# Designing a minibinder for a YgiT-type zinc finger protein

The target is a YgiT-type zinc finger protein, or possibly one domain of it.

Target sequence: MSSEEKMKCIICNSENIVRKKVEEEIKKGRDVVFVPVETLVCQNCGERYYDRRTIQFLEGIEEKVKKEEVNLETVGKVLKVVGI

Starting binder: NENFVPRRAIEALRRGEDAAVLRRAAEVMARELRRHFPDDPEVQRLVDEMERAVRTGDDAALLAVMRRLYRRLKDRDGDFRDSGYMYLLELAAQ

The two are predicted to dock like this:
């Protein structure tokens, strides 16, 4: 039986930290790519926490995005106000 | 879990922003390093330097000591190797 350690948020000291699926942002040139990943999130202040495995996964995905080895779907547009 | 680091500490190292969060993460890292390496005098000396850099707000010194910690620990076995704090040291050394 493993014990769960109660983690405190280093930003706000809340103990209300839960595992959630979030979308992490990767930049590719002018594009922003979202990667779904599970991480710990402080419910009081929103800070996200990563272990080494999650960081390594995100680094690997970023490499595949740069090499165009993943499928991407457009989910929105970035627009600029002009003529003012 | 002491294996986890805040996103903002990672971003502080990547972008040079949000140094206050990096300093708070370094406080936790110092405790973890003392716990994992109680019998390594060089690690203890470097942790003292890190704590001093945090207290004085000397972010260049903080980064320099993190790089030295990485060089000392990168080939060390044990539980600290898999922690997010080891990743912060690795990122500082890049």
């Amino acid at each position: 039986m493993s014990s769960e350690e109660k983690m405190k948020c280093i930003i706000c000291n809340s103990e209300n930290i839960v595992r959630k699926k979030v979308e992490e942002e990767i930049k590719k040139g002018r594009d922003v790519v979202f990667v779904p990943v599970e991480t710990l999130v402080c419910q009081n202040c929103g800070e996200r926490y990563y272990d080494r495995r999650t960081i390594q996964f995100l680094e690997g995905i970023e490499e595949k995005v740069k090499k165009e080895e993943v499928n991407l779907e457009t989910v929105g547009k970035v627009l600029k106000v002009v003529g003012i | 879990n002491e294996n986890f680091v805040p996103r903002r500490a990672i971003e502080a190292l990547r972008r040079g922003e949000d140094a206050a969060v990096l300093r708070r993460a370094a406080e936790v890292m110092a405790r973890e390093l003392r716990r994992h390496f109680p019998d390594d005098p060089e690690v203890q000396r470097l942790v003292d330097e890190m704590e001093r850099a945090v207290r004085t707000g000397d972010d260049a010194a903080l980064l320099a000591v993190m790089r030295r910690l990485y060089r000392r620990l990168k080939d060390r076995d044990g539980d600290f190797r898999d922690s997010g704090y080891m990743y912060l040291l690795e990122l500082a050394a890049q």

Every structure and outcome here is predicted by computer, not measured in an experiment.

## 1. S83P and M86Q

The binder's loop residue Ser83 and helix 5 residue Met86 only graze the target's Arg52. True or false: S83P with M86Q strengthens predicted binding.

Prediction: False; binding is essentially unchanged. Both replacements remain marginal to Arg52, which may explain their indifference. The starting design remains the incumbent, our best so far.

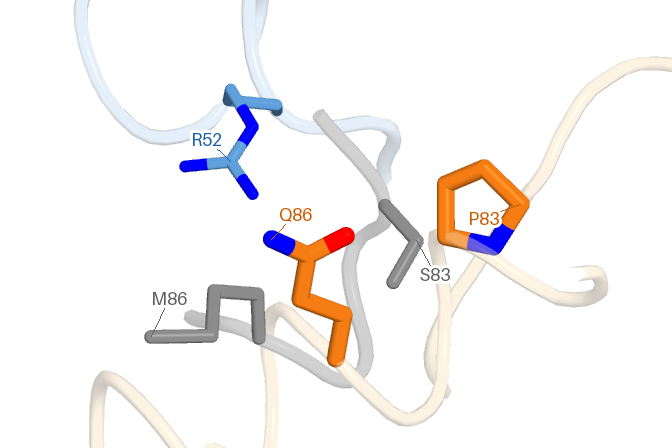
S83P and M86Q beside target Arg52, with old side chains gray, new ones orange and target residues blue. Only one of the repeated predictions is pictured each time, with dashes for its possible hydrogen bonds; only those that persist from model to model count as bonds in the text.

## 2. V5M and R24Y

In the binder's N-terminal loop, Val5 forms a backbone hydrogen bond with target Tyr50. Arg24, in helix 2, rests on target Ile10 and hydrogen-bonds to target Ile11's backbone. Do V5M and R24Y increase predicted binding, decrease it or leave it unchanged?

Prediction: Decreased, sharply. No reliable complex emerges. Tyrosine may be unable to reproduce arginine's hydrogen bonding, but either substitution could be responsible.

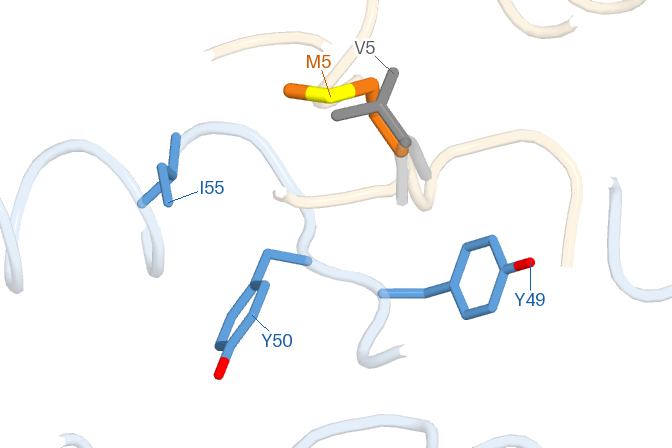
V5M near target Tyr49, Tyr50 and Ile55.

## 3. F4Y and P6R

In the same loop, binder Phe4 lies against target Met7, Leu40, Tyr49, Tyr50 and Asp51, and Pro6 against target Ile10, Glu47 and Tyr49. Would F4Y with P6R improve on the incumbent in the model?

Prediction: No, a large setback. The binder has no dependable placement. An added hydroxyl and a long, charged arginine may fit this largely hydrophobic surface poorly.

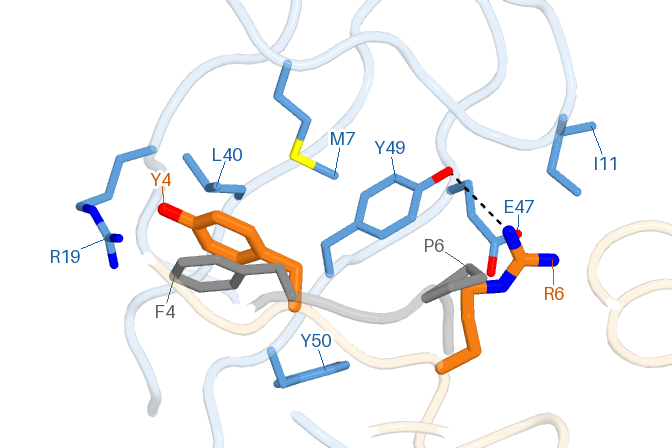
F4Y and P6R with target Met7, Leu40, Glu47 and Tyr49.

## 4. F4E and P6T

F4E and P6T replace the same binder residues, which flank target Tyr49. Is predicted binding stronger or weaker?

Prediction: Much weaker. The binding arrangement is again uncertain. Glutamate would put negative charge near the target's Leu40 and Asp51, a plausible penalty, though threonine's share is unknown.

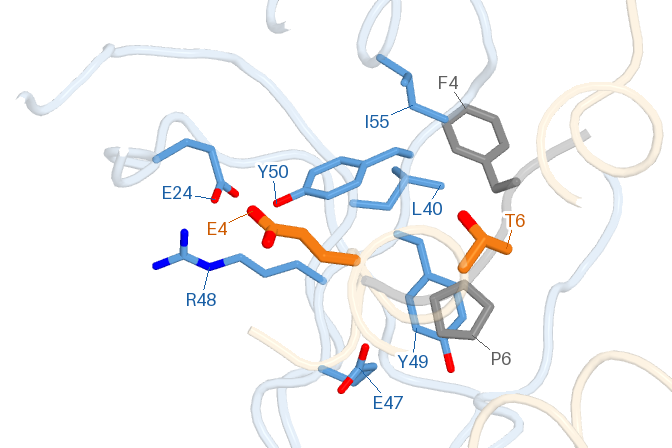
F4E and P6T overlaid on the incumbent's pose, near target Leu40, Glu47 and Tyr49.

## 5. V5Y and Y87R

Binder Val5 pairs with target Tyr50's backbone. Tyr87, in helix 5, leans on target Ile55 and Glu59 and hydrogen-bonds to the latter. Would the V5Y, Y87R variant be expected to bind less well than the incumbent?

Prediction: Yes, far less well. No trustworthy structure results. Arginine could in principle pair with Glu59, but losing a ring beside Ile55 or enlarging position 5 may cost more.

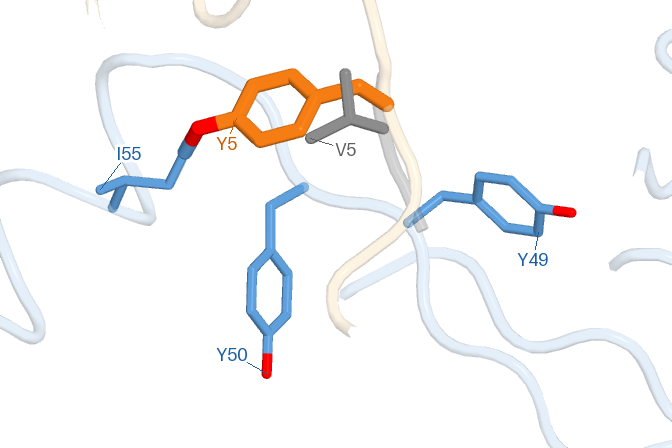
V5Y near target Tyr49, Tyr50 and Ile55.

## 6. E2L and V5F

The binder's loop residue Glu2 sits near the like-charged target Glu5, while Val5 bonds to target Tyr50. True or false: E2L with V5F strengthens predicted binding.

Prediction: False; binding gets weaker. Leu2 makes no lasting contact, and Phe5 keeps the backbone bond. Binder Arg14 gains a salt bridge to target Glu62, while binder Arg81 loses its bond to target Arg52. Relieving a repulsion is not enough here, and position 5 becomes a recurring suspect.

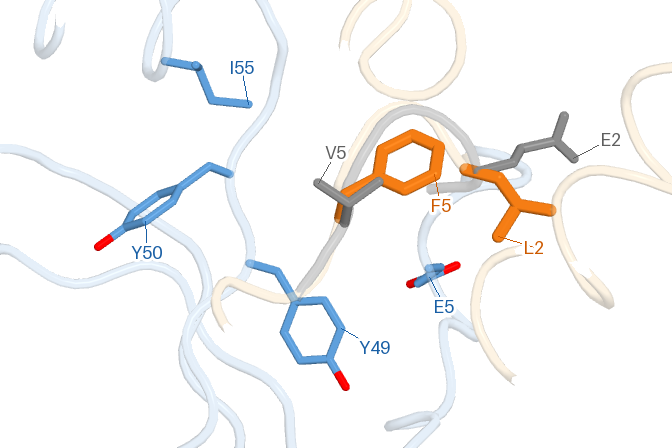
V5F and E2L with target Glu5, Tyr49 and Tyr50.

## 7. V5N and R7K

Binder Val5 holds target Tyr50's backbone. Arg7, in helix 1, forms a salt bridge with target Glu24, bonds through its backbone to target Glu47 and Arg48, and lies against Tyr50 and the like-charged Arg48. Is predicted binding increased, decreased or unchanged by V5N with R7K?

Prediction: Decreased, greatly. The model finds no convincing complex. Lysine preserves the charge, so suspicion falls on its different shape or on the polar Asn5.

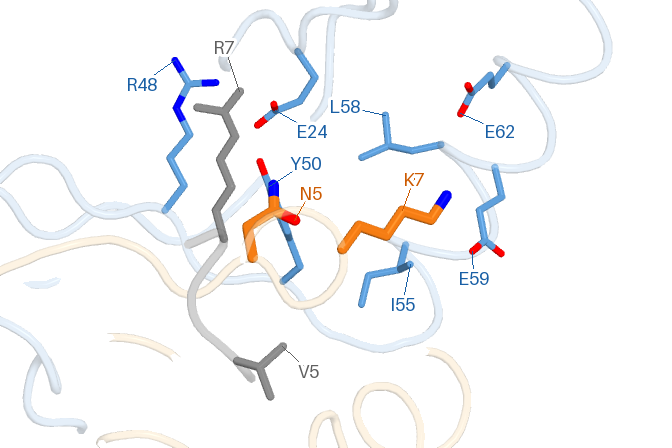
R7K and V5N overlaid on the incumbent's pose, near target Glu24, Arg48 and Tyr50.

## 8. I10L and R14K

In the binder's helix 1, Ile10 touches target Ile55, and Arg14 just brushes target Glu59. Would swapping in I10L and R14K improve predicted binding?

Prediction: No, it is a lateral change. Leu10 keeps the hydrophobic contact, so leucine seems an adequate substitute, and Lys14 has no steady partner. Binder Asp82 gains a backbone bond with target Arg52, but the incumbent stays.

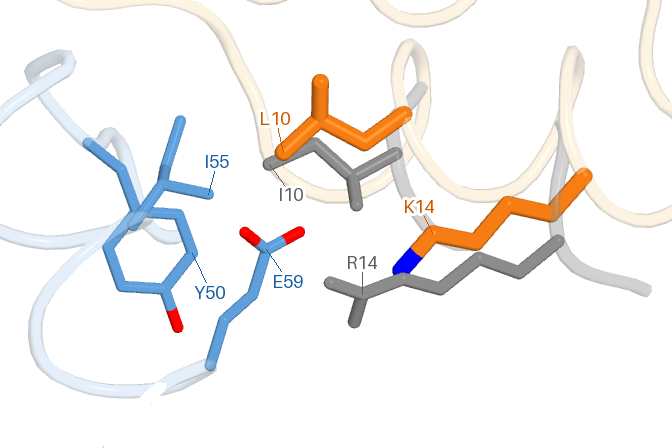
I10L and R14K with target Tyr50, Ile55 and Glu59.

## 9. F4L and R7Y

Binder Phe4 covers the patch around target Leu40 and Tyr49, and Arg7 engages target Glu24, Glu47, Arg48 and Tyr50. With F4L and R7Y, is predicted binding stronger or weaker?

Prediction: Far weaker. The binder cannot be placed with confidence. Altering both well-connected residues may unsettle this segment, but their effects cannot be separated.

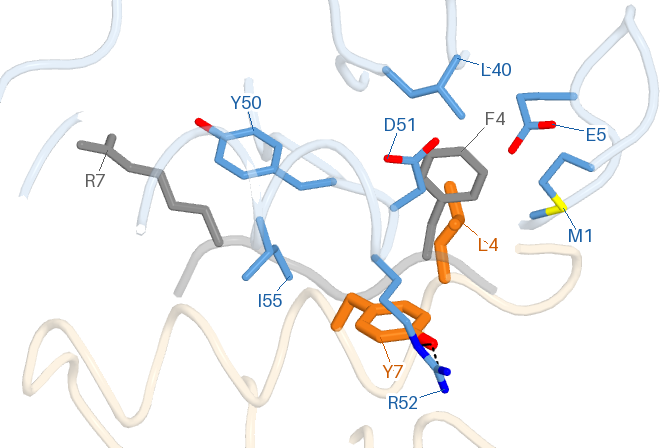
F4L and R7Y with target Leu40, Tyr50 and Asp51.

## 10. R7W and E90Y

Binder Arg7 forms a salt bridge with target Glu24, as does Glu90, in helix 5, with target Arg52. Would R7W with E90Y be expected to bind less well than the incumbent?

Prediction: No, about as well. Both bridges vanish, and Tyr90 finds no regular contact. Trp7 keeps the backbone bonds and Tyr50 packing while removing the repulsion with target Arg48, and binder Asp82 gains a backbone bond to Arg52. These may offset the losses. The incumbent stays.

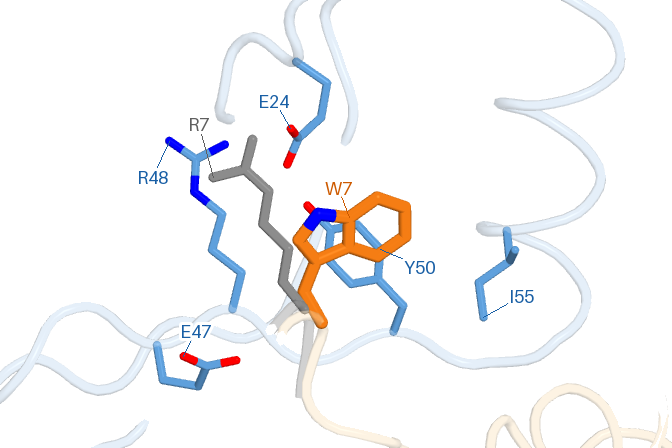
R7W with target Glu24, Glu47, Arg48 and Tyr50.

## 11. R81D and Y87H

The binder's loop residue Arg81 bonds through its backbone to target Arg52, and Tyr87 contacts target Ile55 and Glu59. True or false: R81D with Y87H strengthens predicted binding.

Prediction: True, binding improves, and this variant becomes the incumbent. Asp81 keeps the backbone bond. His87 retains tyrosine's contacts and also touches Arg52, which now packs against binder Met86 and bonds to binder Asp82's backbone. A smaller ring and less positive charge nearby may let Arg52 settle closer, though neither substitution is tested alone.

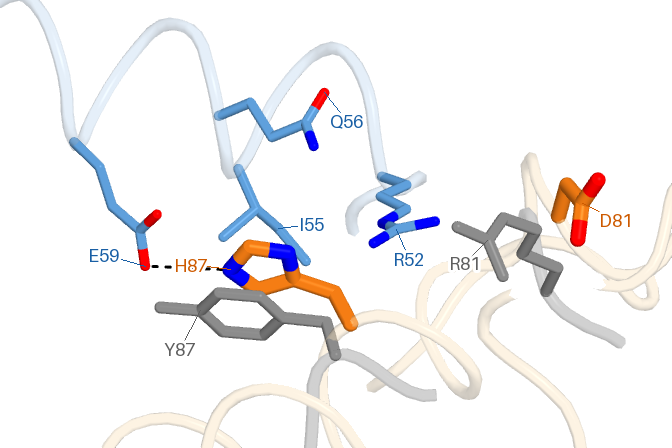
Y87H and R81D with target Arg52, Ile55, Gln56 and Glu59.

## 12. R8K and D81A

Binder Arg8, in helix 1, touches target Glu47 and bonds to it through the backbone. Asp81's backbone holds target Arg52. Do R8K and D81A increase predicted binding, decrease it or leave it unchanged?

Prediction: Unchanged, so the incumbent stands. All these contacts survive, probably because the bonds use main-chain atoms. A negative charge at position 81 appears dispensable.

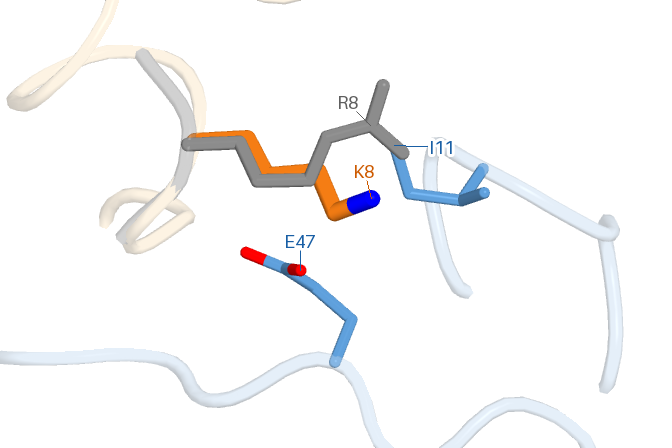
R8K beside target Ile11 and Glu47.

## 13. V21L and D82G

Binder Val21, in helix 2, rests on target Ile11, and the loop residue Asp82 shares a backbone bond with target Arg52. Would V21L with D82G be a predicted improvement?

Prediction: No, a sideways move that is not kept. Leu21 only skims target Ile10 and Ile11, while Gly82 preserves the bond, suggesting that Asp82's side chain matters little.

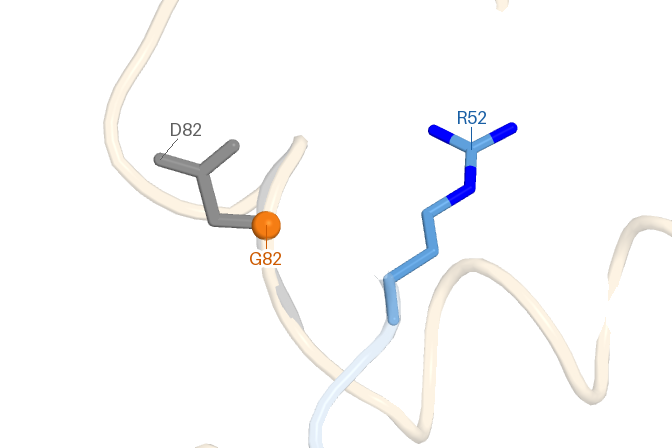
D82G beside target Arg52.

## 14. F4M and P6S

In the incumbent, binder Phe4 contacts target Leu40, Tyr49, Tyr50 and Asp51, and Pro6 contacts target Ile10, Glu47 and Tyr49. With F4M and P6S, is predicted binding stronger or weaker?

Prediction: Stronger, giving a new incumbent. Both replacements keep their neighbors, Ser6 adds a hydrogen bond to Glu47, and binder Arg8 now reaches target Ile11. Flexible methionine plausibly fills the hydrophobic patch, while serine offers a hydroxyl with little bulk.

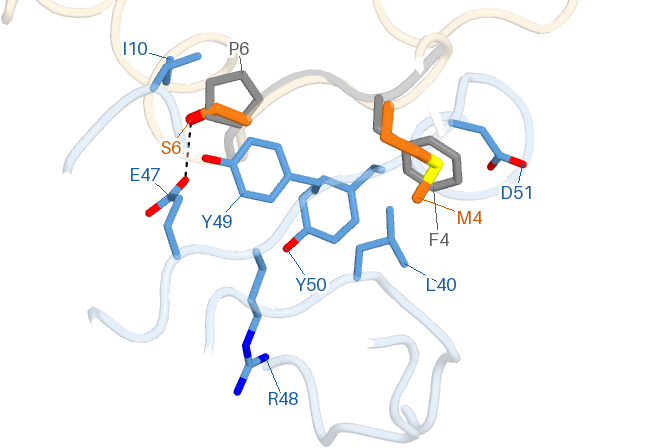
F4M and P6S with target Ile10, Leu40, Glu47 and Tyr49.

## 15. M4L and R14K

Binder Met4 occupies the patch at target Leu40 and Tyr49, and Arg14 now has a salt bridge with target Glu59. Would M4L with R14K be expected to bind less well?

Prediction: Yes, less well. Lys14 keeps the bridge and Leu4 even adds target Met7, but binder Asn1 loses touch with Leu40. Since R14K was tolerated in round 8, branched leucine is the likelier cause, though Arg14's surroundings have since changed.

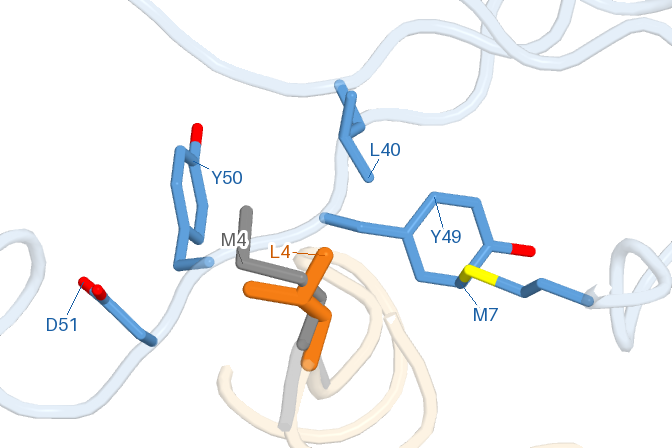
M4L with target Met7, Leu40, Tyr49, Tyr50 and Asp51.

## 16. V5I and A25S

Binder Val5 pairs with target Tyr50's backbone, and Ala25, in helix 2, lightly touches target Ile10. True or false: V5I with A25S strengthens predicted binding.

Prediction: False; binding gets weaker. Both contacts persist, but binder Ser6 loses its bond to target Glu47, and binder Arg24 stops packing against target Ile10. Even conservative substitutions may shift their neighbors.

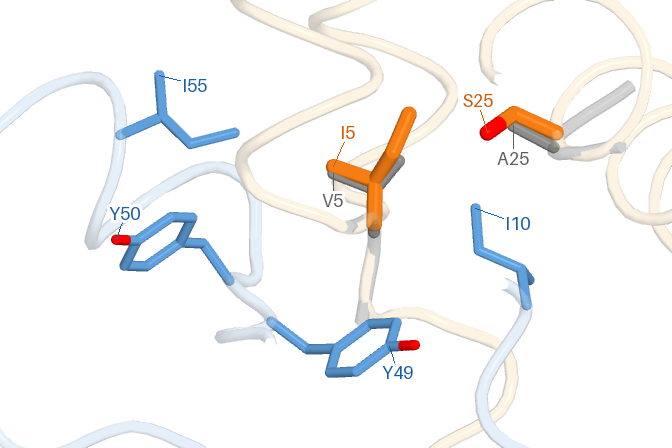
V5I and A25S with target Ile10, Tyr49 and Tyr50.

## 17. V5T and E90L

Binder Val5 bonds to target Tyr50, and Glu90 pairs with target Arg52. Is predicted binding increased, decreased or unchanged by V5T with E90L?

Prediction: Decreased. Thr5 keeps the backbone bond and binder Ile10 gains contact with Tyr50, but Leu90 scarcely reaches Arg52. Binder Ser6 loses its bond to target Glu47, and binder Asn1 leaves target Leu40. Round 10 tolerated losing the Glu90 bridge, which points tentatively to position 5.

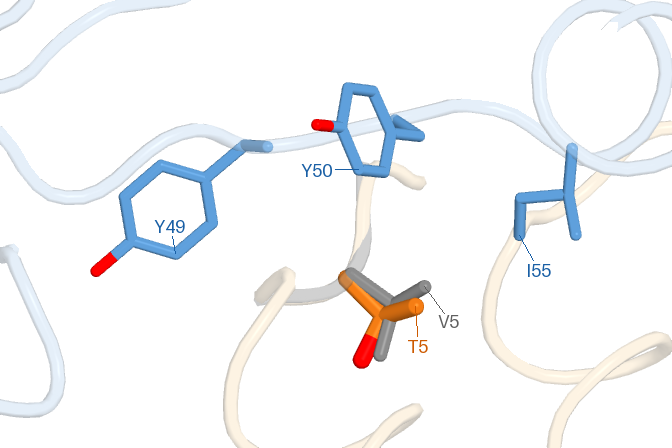
V5T near target Tyr49, Tyr50 and Ile55.

## 18. N1M and M4F

Binder Asn1 touches target Leu40, and Met4 contacts target Leu40, Tyr49, Tyr50 and Asp51. Would N1M with M4F improve on the incumbent in the model?

Prediction: No, it is about level, and the incumbent stays. Met1 adds target Met7, and Phe4 matches methionine's contacts. This hints that Ser6 drives round 14's gain, although Met1 could be masking a loss.

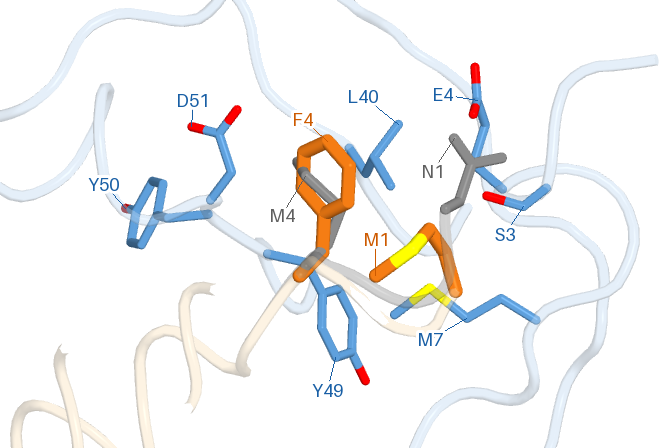
M4F and N1M with target Met7, Leu40, Tyr49 and Tyr50.

## What this target wants

The best design comes from round 14 and carries F4M, P6S, R81D and Y87H. It is predicted to bind far better than the start, with a confidently modelled interface.

Final binder: NENMVSRRAIEALRRGEDAAVLRRAAEVMARELRRHFPDDPEVQRLVDEMERAVRTGDDAALLAVMRRLYRRLKDRDGDFDDSGYMHLLELAAQ

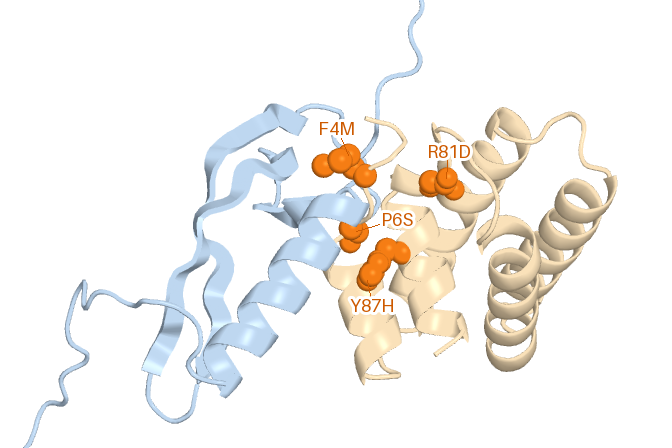
The final complex, with the target pale blue, the binder pale orange and side chains that differ from the start as orange spheres.

The predictions favor a binder whose positions 4 to 8 lie along target Glu47 to Asp51, held by backbone hydrogen bonds. They favor methionine or phenylalanine at position 4, valine at 5 and serine at 6, within reach of Glu47. Position 7 accommodates arginine or tryptophan, and 8 arginine or lysine. Nearby, binder Val21 and Arg24 cover target Ile10 and Ile11.

At the target's helix, the predictions favor isoleucine or leucine at binder position 10 against Ile55, and histidine at 87 amid Arg52, Ile55 and Glu59. Binder Arg14 bridges to Glu59, while Met86 and Glu90 flank Arg52. Positions 81 and 82 hold Arg52 through their backbones and tolerate small, uncharged replacements.

The predictions discourage replacing Val5, since every such variant fares worse even when its backbone bond survives. Variants with leucine, tyrosine or glutamate at 4, arginine or threonine at 6, lysine or tyrosine at 7, tyrosine at 24 or arginine at 87 also fare poorly. Every substitution comes with a partner, so these warnings apply most securely to the pairs tried.